Tuning a helical minibinder against an EthD domain-containing protein

This site on an EthD domain-containing protein from Actinomycetes posed a mixed chemical problem. Its largely helical surface placed acidic side chains and threonines among nonpolar residues, so a binder had to cover greasy patches without stranding polar groups away from water. The binder was a 63-residue miniprotein that met it with two helices. All structures and outcomes here were computed, with predictions rather than assays deciding each comparison.

Target sequence: MYTMVILTKRVAGLSRDEFFEHYRTIHRQLARELPGLVSYQQAELAHGKQAWTAPEAFPHHDALSIYTFDSYDSARAAFDSAQGVTVDADTGTFIDWPNVLFIPATTFPGTHTPTTR

Starting binder sequence: SKEEVYKAYIKKLKELVQTYVAGRAIARELGSKKAEDYVKKEFKKAIQELGQATLAVLRALNQ

Predicted complex (target, then binder):
């Protein structure tokens, strides 16, 4: 599995509630339509006393998105598609684009049900 | 309503993407990096304007 973790910060002048309303409605709808997407999860970053550590690792970021695909090639094709361009364009309307953190990873097998040989 | 604003936003966003993809395809067929960069800059500008207009409408509905 190929996993993409994306940390985002709201654009200047946007409130937290305005950001998460767009993120959890519009952006969620668009992201779920990516071709070849295996799973998609959204999370709000914890801050303050719930952040576990001080100083916080990402004190100015609001959200964390997790996209999982079967492979790097599948993820590449999804984000190069028209829907991928649409998802990226949507981020440009409410996310501080220069401060996006993009963390790709390979997910180890055997997460849920063992494959019968 | 908010739902109508969201639908209008998504429609406009997809229209801008279609225009961008078409312009990008033309620039790439010409082999012109300068034309491709111009098309992308115009796309980013249009996206910013859409975001600002949509936010303004949503704020007006919340008052």
């Amino acid at each position: 599995m190929y996993t993409m973790v994306i940390l985002t910060k709201r654009v200047a002048g946007l409130s937290r509630d305005e950001f998460f309303e767009h993120y959890r409605t519009i952006h969620r709808q668009l992201a779920r339509e990516l071709p070849g997407l295996v799973s998609y999860q959204q999370a709000e970053l914890a801050h303050g006393k719930q952040a576990w550590t001080a100083p916080e690792a990402f004190p100015h970021h609001d959200a964390l998105s997790i996209y999982t695909f079967d492979s790097y090639d599948s993820a590449r094709a999804a984000f190069d598609s028209a829907q991928g361009v649409t998802v990226d364009a949507d981020t440009g309307t409410f996310i501080d684009w220069p401060n996006v953190l993009f963390i790709p990873a390979t997910t180890f097998p055997g997460t849920h049900t063992p494959t019968t040989r | 309503s908010k739902e109508e604003v969201y639908k209008a936003y998504i429609k406009k966003l997809k229209e801008l993407v279609q225009t961008y993809v078409a312009g990008r395809a033309i620039a790439r067929e010409l082999g012109s990096k300068k034309a491709e960069d111009y098309v992308k800059k115009e796309f980013k500008k249009a996206i910013q304007e859409l975001g600002q207009a949509t936010l303004a409408v949503l704020r007006a509905l919340n008052q």

Each trial edited the working design, meaning the best binder so far, and was compared with it. Edited positions always belong to the binder.

The first trial changed lysine 44 to methionine, in the second helix. With this edit, predicted binding appeared enhanced. Both side chains lay against the target's Trp97, but methionine may have suited the indole ring by offering a flexible surface with no charge. Elsewhere, binder Ile10 gained contact with target Leu30, while binder Leu13 and Ile47 lost target Ala89 and Gly92, respectively. Met44 was carried forward.

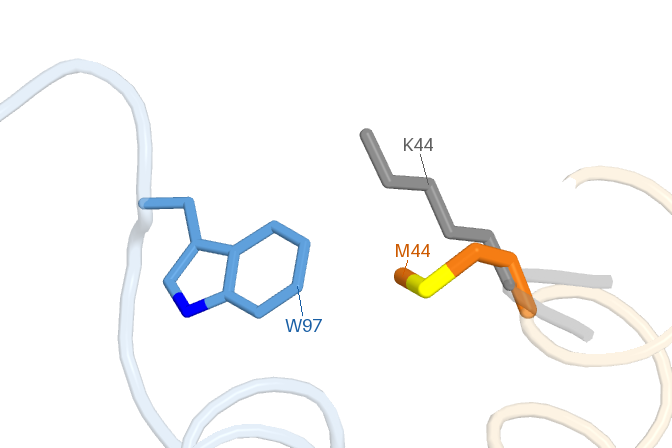
Lysine 44 to methionine beside target Trp97, with the old side chain gray, the new one orange and the target blue. Throughout, dashed lines are the polar contacts of just the one model drawn; the description keeps to bonds found in a majority of the models.

Changing tyrosine 9 to methionine, in the first helix, was predicted to weaken binding greatly. The tyrosine had rested against the target's His22, Ile26, Asp90 and Thr93, hydrogen bonding to Asp90 and Thr93. Methionine kept only His22. Having neither ring nor hydroxyl, it probably could not serve both the nonpolar and polar parts of this patch. Tyr9 stayed.

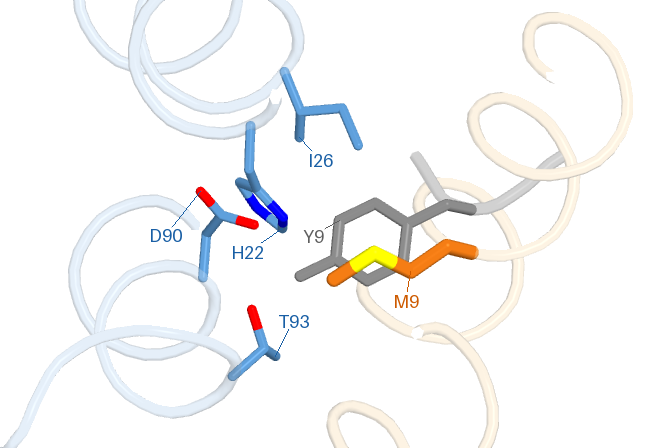
Tyrosine 9 to methionine, with target His22, Ile26, Asp90 and Thr93.

The next trial combined tyrosine 9 to leucine with glycine 51 to leucine, in the second helix. Predicted affinity went down sharply. The binder could not be placed reliably on the target, leaving no new contacts to interpret. Losing the tyrosine's ring and hydrogen bonds would fit the previous result, although the two edits were not separated. Neither was kept.

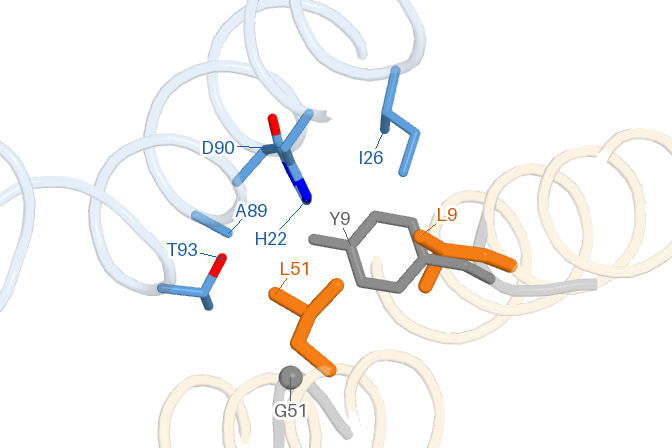
Tyrosine 9 to leucine and glycine 51 to leucine, with target His22, Ile26, Ala89, Asp90 and Thr93.

Glutamine 52 to arginine, set against the working design, was predicted to be equivalent. Neither residue made a consistent contact from this spot on the second helix, so the added positive charge apparently found no partner, acidic though the site was. Binder Leu13 regained target Ala89, but the edit was not adopted.

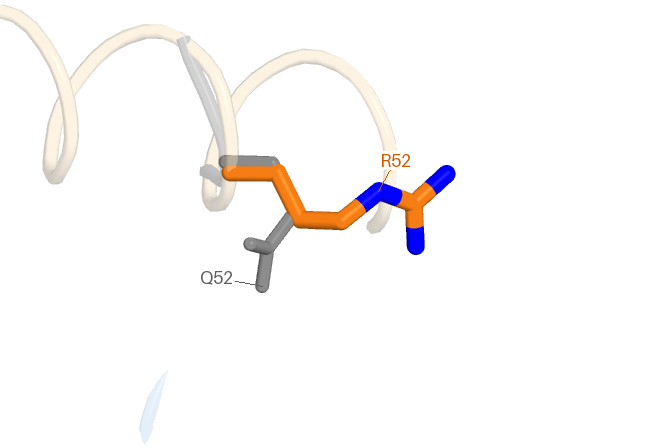
Glutamine 52 to arginine, with no target residue near enough to be drawn.

With tyrosine 6 changed to phenylalanine, in the first helix, modelled binding appeared unaffected. The ring still lay across the target's Glu21, Thr25 and Ile26, although the hydrogen bond to Glu21 was gone, and binder Lys2 now packed against that glutamate. This suggested that the hydroxyl was dispensable as long as the surface stayed covered. Tyr6 was retained.

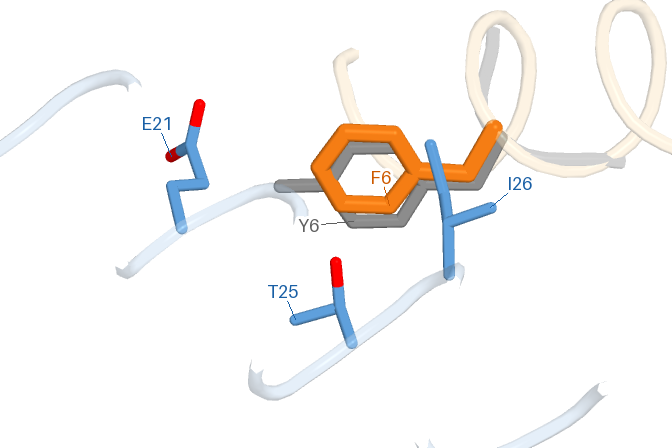
Tyrosine 6 to phenylalanine, with target Glu21, Thr25 and Ile26.

Leucine 13 to valine, further along the first helix, weakened predicted binding. Leucine had reached the target's Thr86 and Asp90, whereas valine only grazed Thr86. Valine is shorter and branches next to the backbone, a shape that helices tolerate less well, so the cost may have come from its shape as much as its reach. Leu13 stayed.

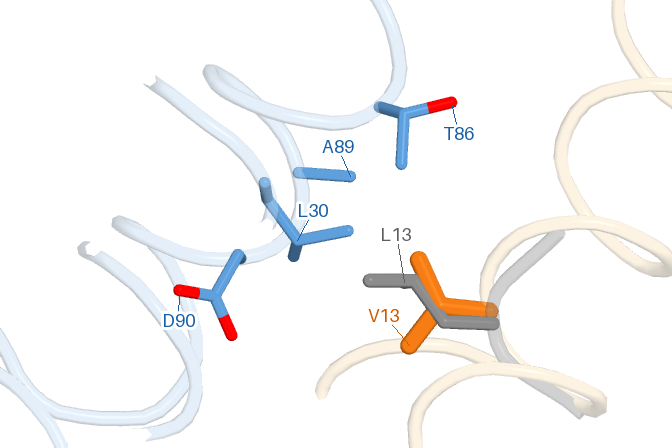
Leucine 13 to valine, with target Leu30, Thr86, Ala89 and Asp90.

For glycine 51 to phenylalanine, predicted affinity went up. Glycine had only brushed the target's Thr93, but the new ring settled among target Leu14, His22, Thr93 and Phe94. It probably filled vacant space and buried nonpolar surface there. Binder Leu55 and Arg59 also gained packing against target Glu18, while binder Tyr9 gave up its hydrogen bond to target Thr93. Phe51 joined Met44 in the working design.

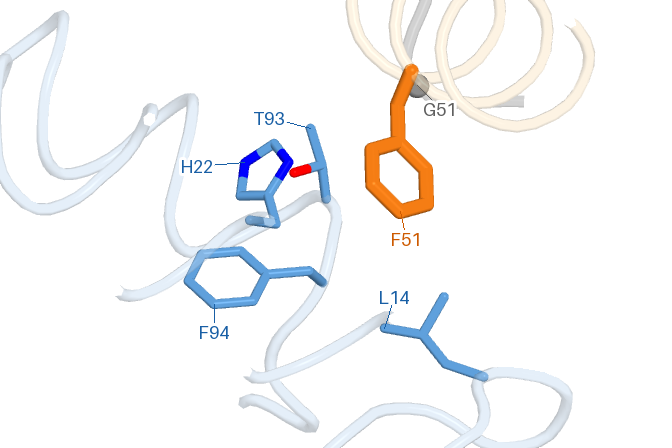
Glycine 51 to phenylalanine, with target Leu14, His22, Thr93 and Phe94.

Isoleucine 47 to glutamine, a helical turn away, was computed to bind more weakly than the working design. Glutamine preserved the contacts with target Ala89 and Thr93 and added a hydrogen bond to the Ala89 backbone. However, binder Tyr9 lost its packing against target Asp90, and binder Gln48 lost a hydrogen bond to the backbone of target Gly92. The new bond may not have repaid those losses and the cost of taking an amide out of water. The edit was dropped.

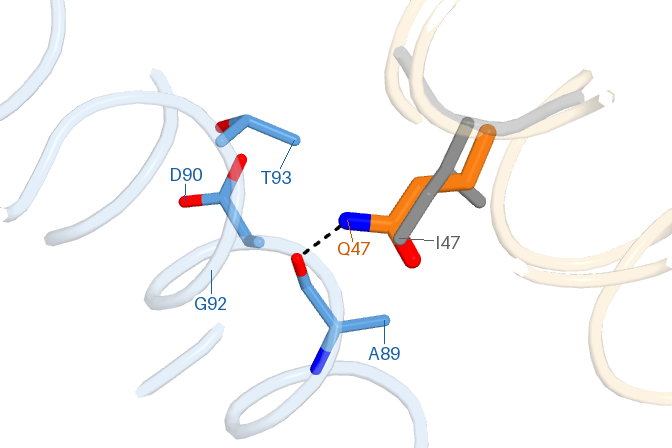
Isoleucine 47 to glutamine, with target Ala89, Asp90, Gly92 and Thr93.

After a change of tyrosine 6 to arginine, predicted binding appeared unchanged. Arginine covered the same target residues, Glu21, Thr25 and Ile26, and replaced the hydrogen bond to Glu21 with a salt bridge. Its long side chain seemed an adequate substitute for the ring, though binder Leu55 and Arg59 lost packing against target Glu18. The working design kept Tyr6.

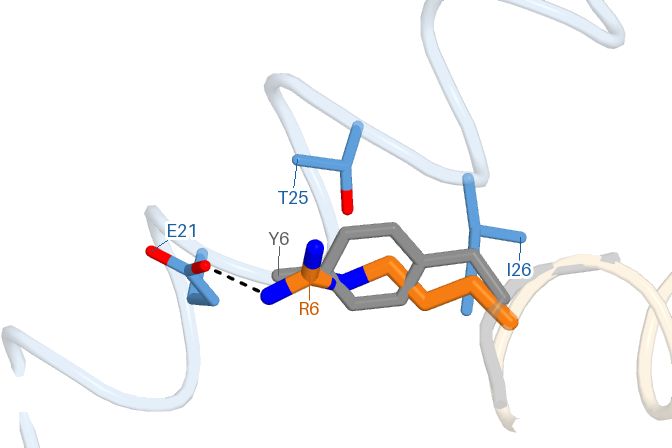
Tyrosine 6 to arginine, with target Glu21, Thr25 and Ile26.

Lysine 14 to histidine in the first helix, together with arginine 59 to phenylalanine in the second, was predicted to weaken binding severely. Lys14 had formed a salt bridge with target Glu33, while Arg59 had paired with target Glu18 and hydrogen bonded to the backbone of target Gly13. His14 merely skimmed the surface, and Phe59 had no lasting contact. Removing positive partners for those glutamates was the likely cause, though each edit's share was unknown. Both were discarded.

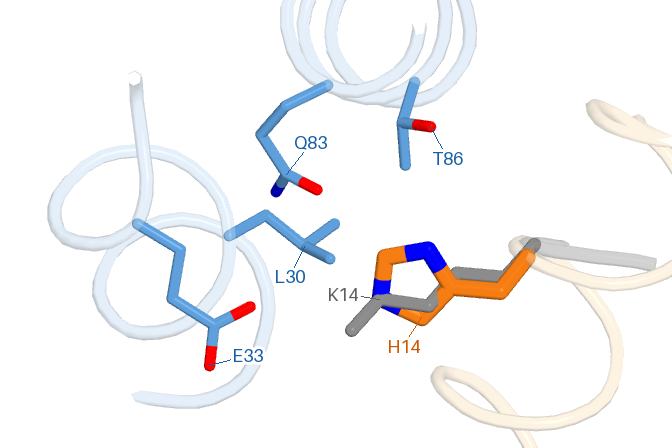
Lysine 14 to histidine, with target Leu30, Glu33, Gln83 and Thr86.

Leucine 13 to alanine was then paired with valine 17 to alanine, both in the first helix. Predicted affinity stayed about the same. Ala13 lost target Asp90 and scarcely reached Thr86, while Ala17 kept target Thr86 but lost Val85. New contacts from binder Val21 to target Ala82 and binder Phe43 to target Val85 may have compensated, as may alanine's preference for helices. Short reach alone thus seemed an incomplete explanation for the earlier valine result, although Phe51 had arrived since. Neither alanine was kept.

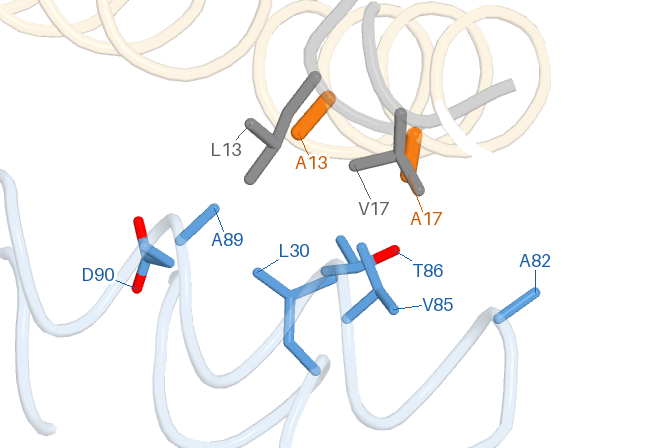
Leucine 13 to alanine and valine 17 to alanine, with target Leu30, Ala82, Val85, Thr86, Ala89 and Asp90.

Lysine 7 to glutamine plus isoleucine 47 to valine, compared with the working design, was predicted to be stronger. In the first helix, Lys7 had lacked a regular partner, whereas Gln7 hydrogen bonded to target Gln29, a natural pairing of amides that can each donate and accept. Val47 stayed against target Ala89 but no longer reached Thr93. The new bond, the smaller nonpolar side chain or both could have been responsible. Both edits were carried forward.

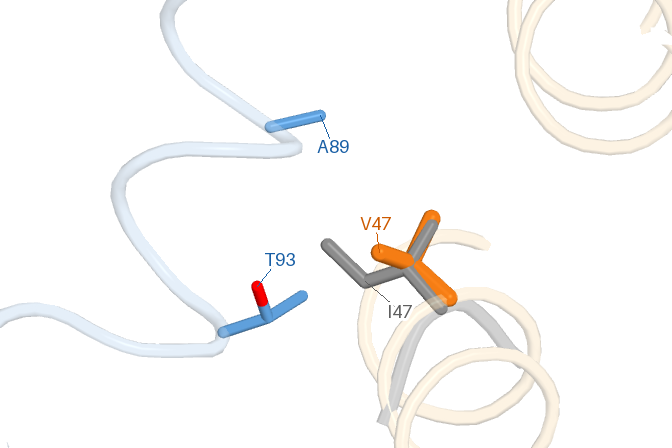
Isoleucine 47 to valine, with target Ala89 and Thr93.

With arginine 24 changed to leucine, in the first helix, computed binding appeared unaffected. Arginine had made only glancing contact with target Val85, and leucine made none that persisted. The position was probably too peripheral for a nonpolar replacement to bury anything useful. Arg24 remained.

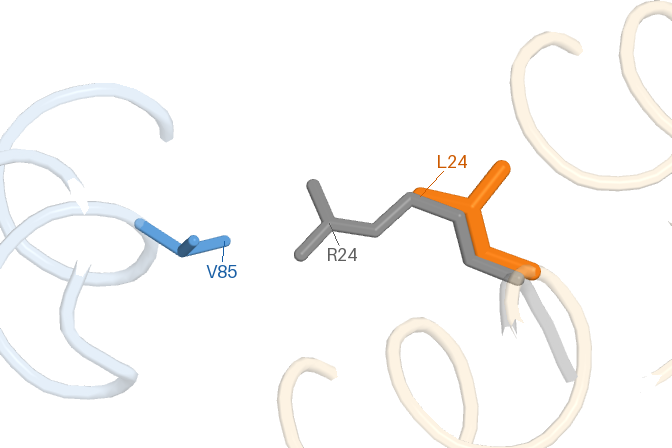
Arginine 24 to leucine, with target Val85.

Glutamine 48 to histidine, in the second helix, had no clear effect on predicted binding. By this stage Gln48 only skirted the target's Gly92 and Thr93, and histidine did not engage the target consistently. There was apparently little to lose here, and the working design was left alone.

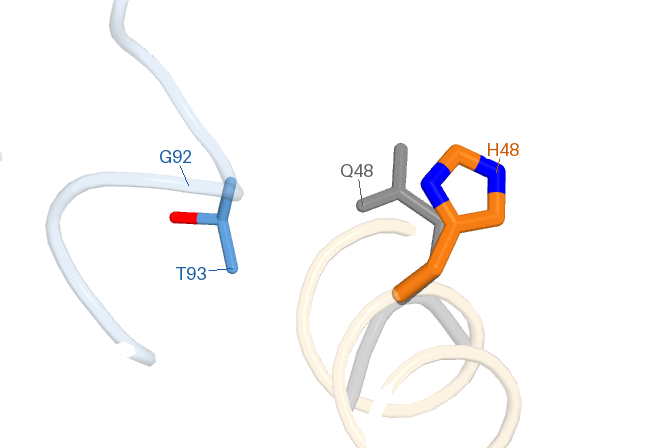
Glutamine 48 to histidine, with target Gly92 and Thr93.

For leucine 13 to methionine with asparagine 62 to aspartate, predicted affinity held roughly level. Methionine kept target Asp90 and traded Thr86 for Ala89, plausibly a similar fit. Near the end of the second helix, Asn62 had hardly met target Glu21, and Asp62 put a negative charge close to it. Binder Arg59 also lost packing against target Glu18. Any repulsion was presumably small or offset, and neither edit was taken up.

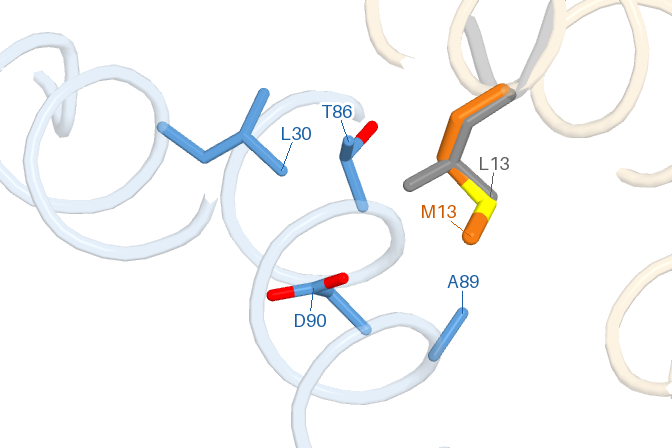
Leucine 13 to methionine, with target Leu30, Thr86, Ala89 and Asp90.

Glutamine 48 to histidine combined with phenylalanine 51 to leucine was modelled as weaker than the working design. Leu51 held on to target Thr93 but missed Leu14, His22 and Phe94, and binder Leu55 and Arg59 lost packing against target Glu18. His48 again found no regular partner. Since that edit had been neutral alone, the loss most likely came from position 51, where leucine seemed unable to fill the ring's space. Both edits were dropped.

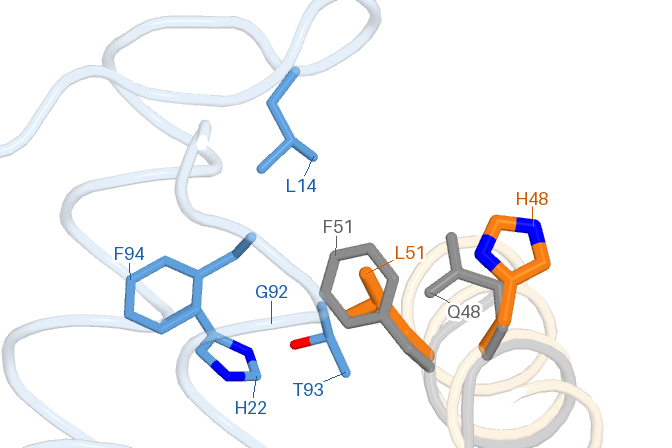
Phenylalanine 51 to leucine and glutamine 48 to histidine, with target Leu14, His22, Gly92, Thr93 and Phe94.

Isoleucine 10 to threonine, in the first helix, came with valine 47 to isoleucine. In their presence, predicted binding appeared diminished. Ile10 had nestled against the target's Ile26, Gln29 and Leu30, whereas the smaller, more polar threonine only brushed Ile26 and Leu30. Binder Gln7 lost its hydrogen bond to target Gln29, and binder Arg59 its packing against target Glu18. Position 47 touched target Ala89 either way. Poorer cover of the nonpolar patch was a plausible cause, but the return to Ile47 could also have contributed. Neither edit was kept.

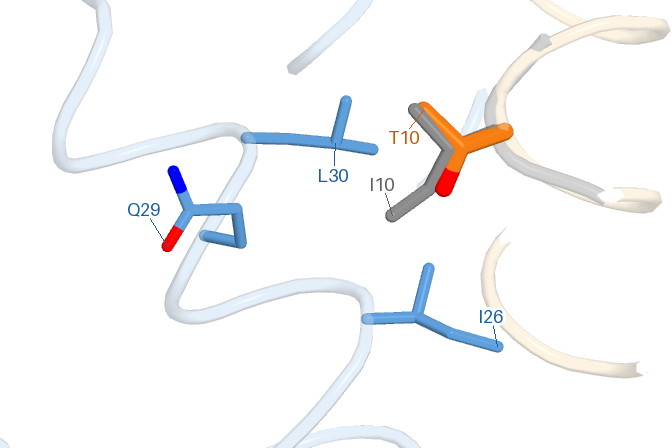
Isoleucine 10 to threonine, with target Ile26, Gln29 and Leu30.

The best design overall carried lysine 7 to glutamine, lysine 44 to methionine, isoleucine 47 to valine and glycine 51 to phenylalanine. It ranked far above the start in predicted binding, and its interface was modelled with confidence.

Final binder sequence: SKEEVYQAYIKKLKELVQTYVAGRAIARELGSKKAEDYVKKEFMKAVQELFQATLAVLRALNQ

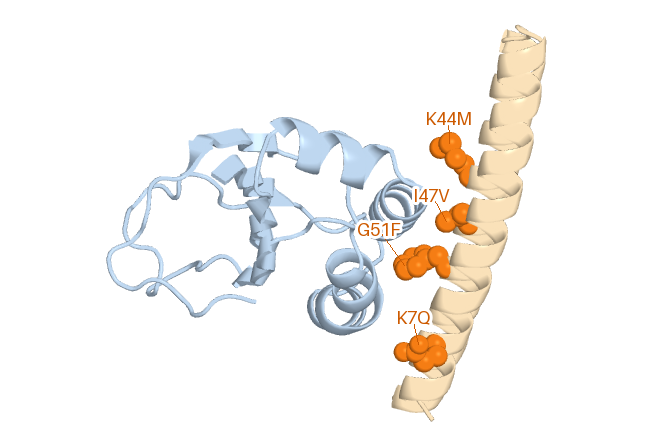
The whole final complex, with the target pale blue, the binder pale orange and the side chains that differ from the start as orange spheres.

Taken together, the predictions favored two aromatic anchors on the binder. Tyr9 lay against target His22 and Ile26 while hydrogen bonding to Asp90, and Phe51 filled the space by target Leu14, His22, Thr93 and Phe94. Around them, the better designs kept long, positive side chains at binder positions 14 and 59, facing target Glu33 and Glu18, and nonpolar Ile10 over target Ile26 and Leu30, although the evidence for these came from paired edits. Binder Gln7 and Val47 were likewise favored as a pair, giving an amide for target Gln29 and a compact nonpolar group for target Ala89. Methionine was preferred to lysine at binder position 44, but its contact with target Trp97 was absent from the final interface, leaving the reason uncertain.

There was more freedom at binder position 6, where tyrosine, phenylalanine and arginine served about equally, and the edits at 24, 48 and 52 made little difference. What the predictions argued against was replacing either anchor ring with an aliphatic side chain, removing the salt bridges at 14 and 59 together, or placing valine at 13 or glutamine at 47.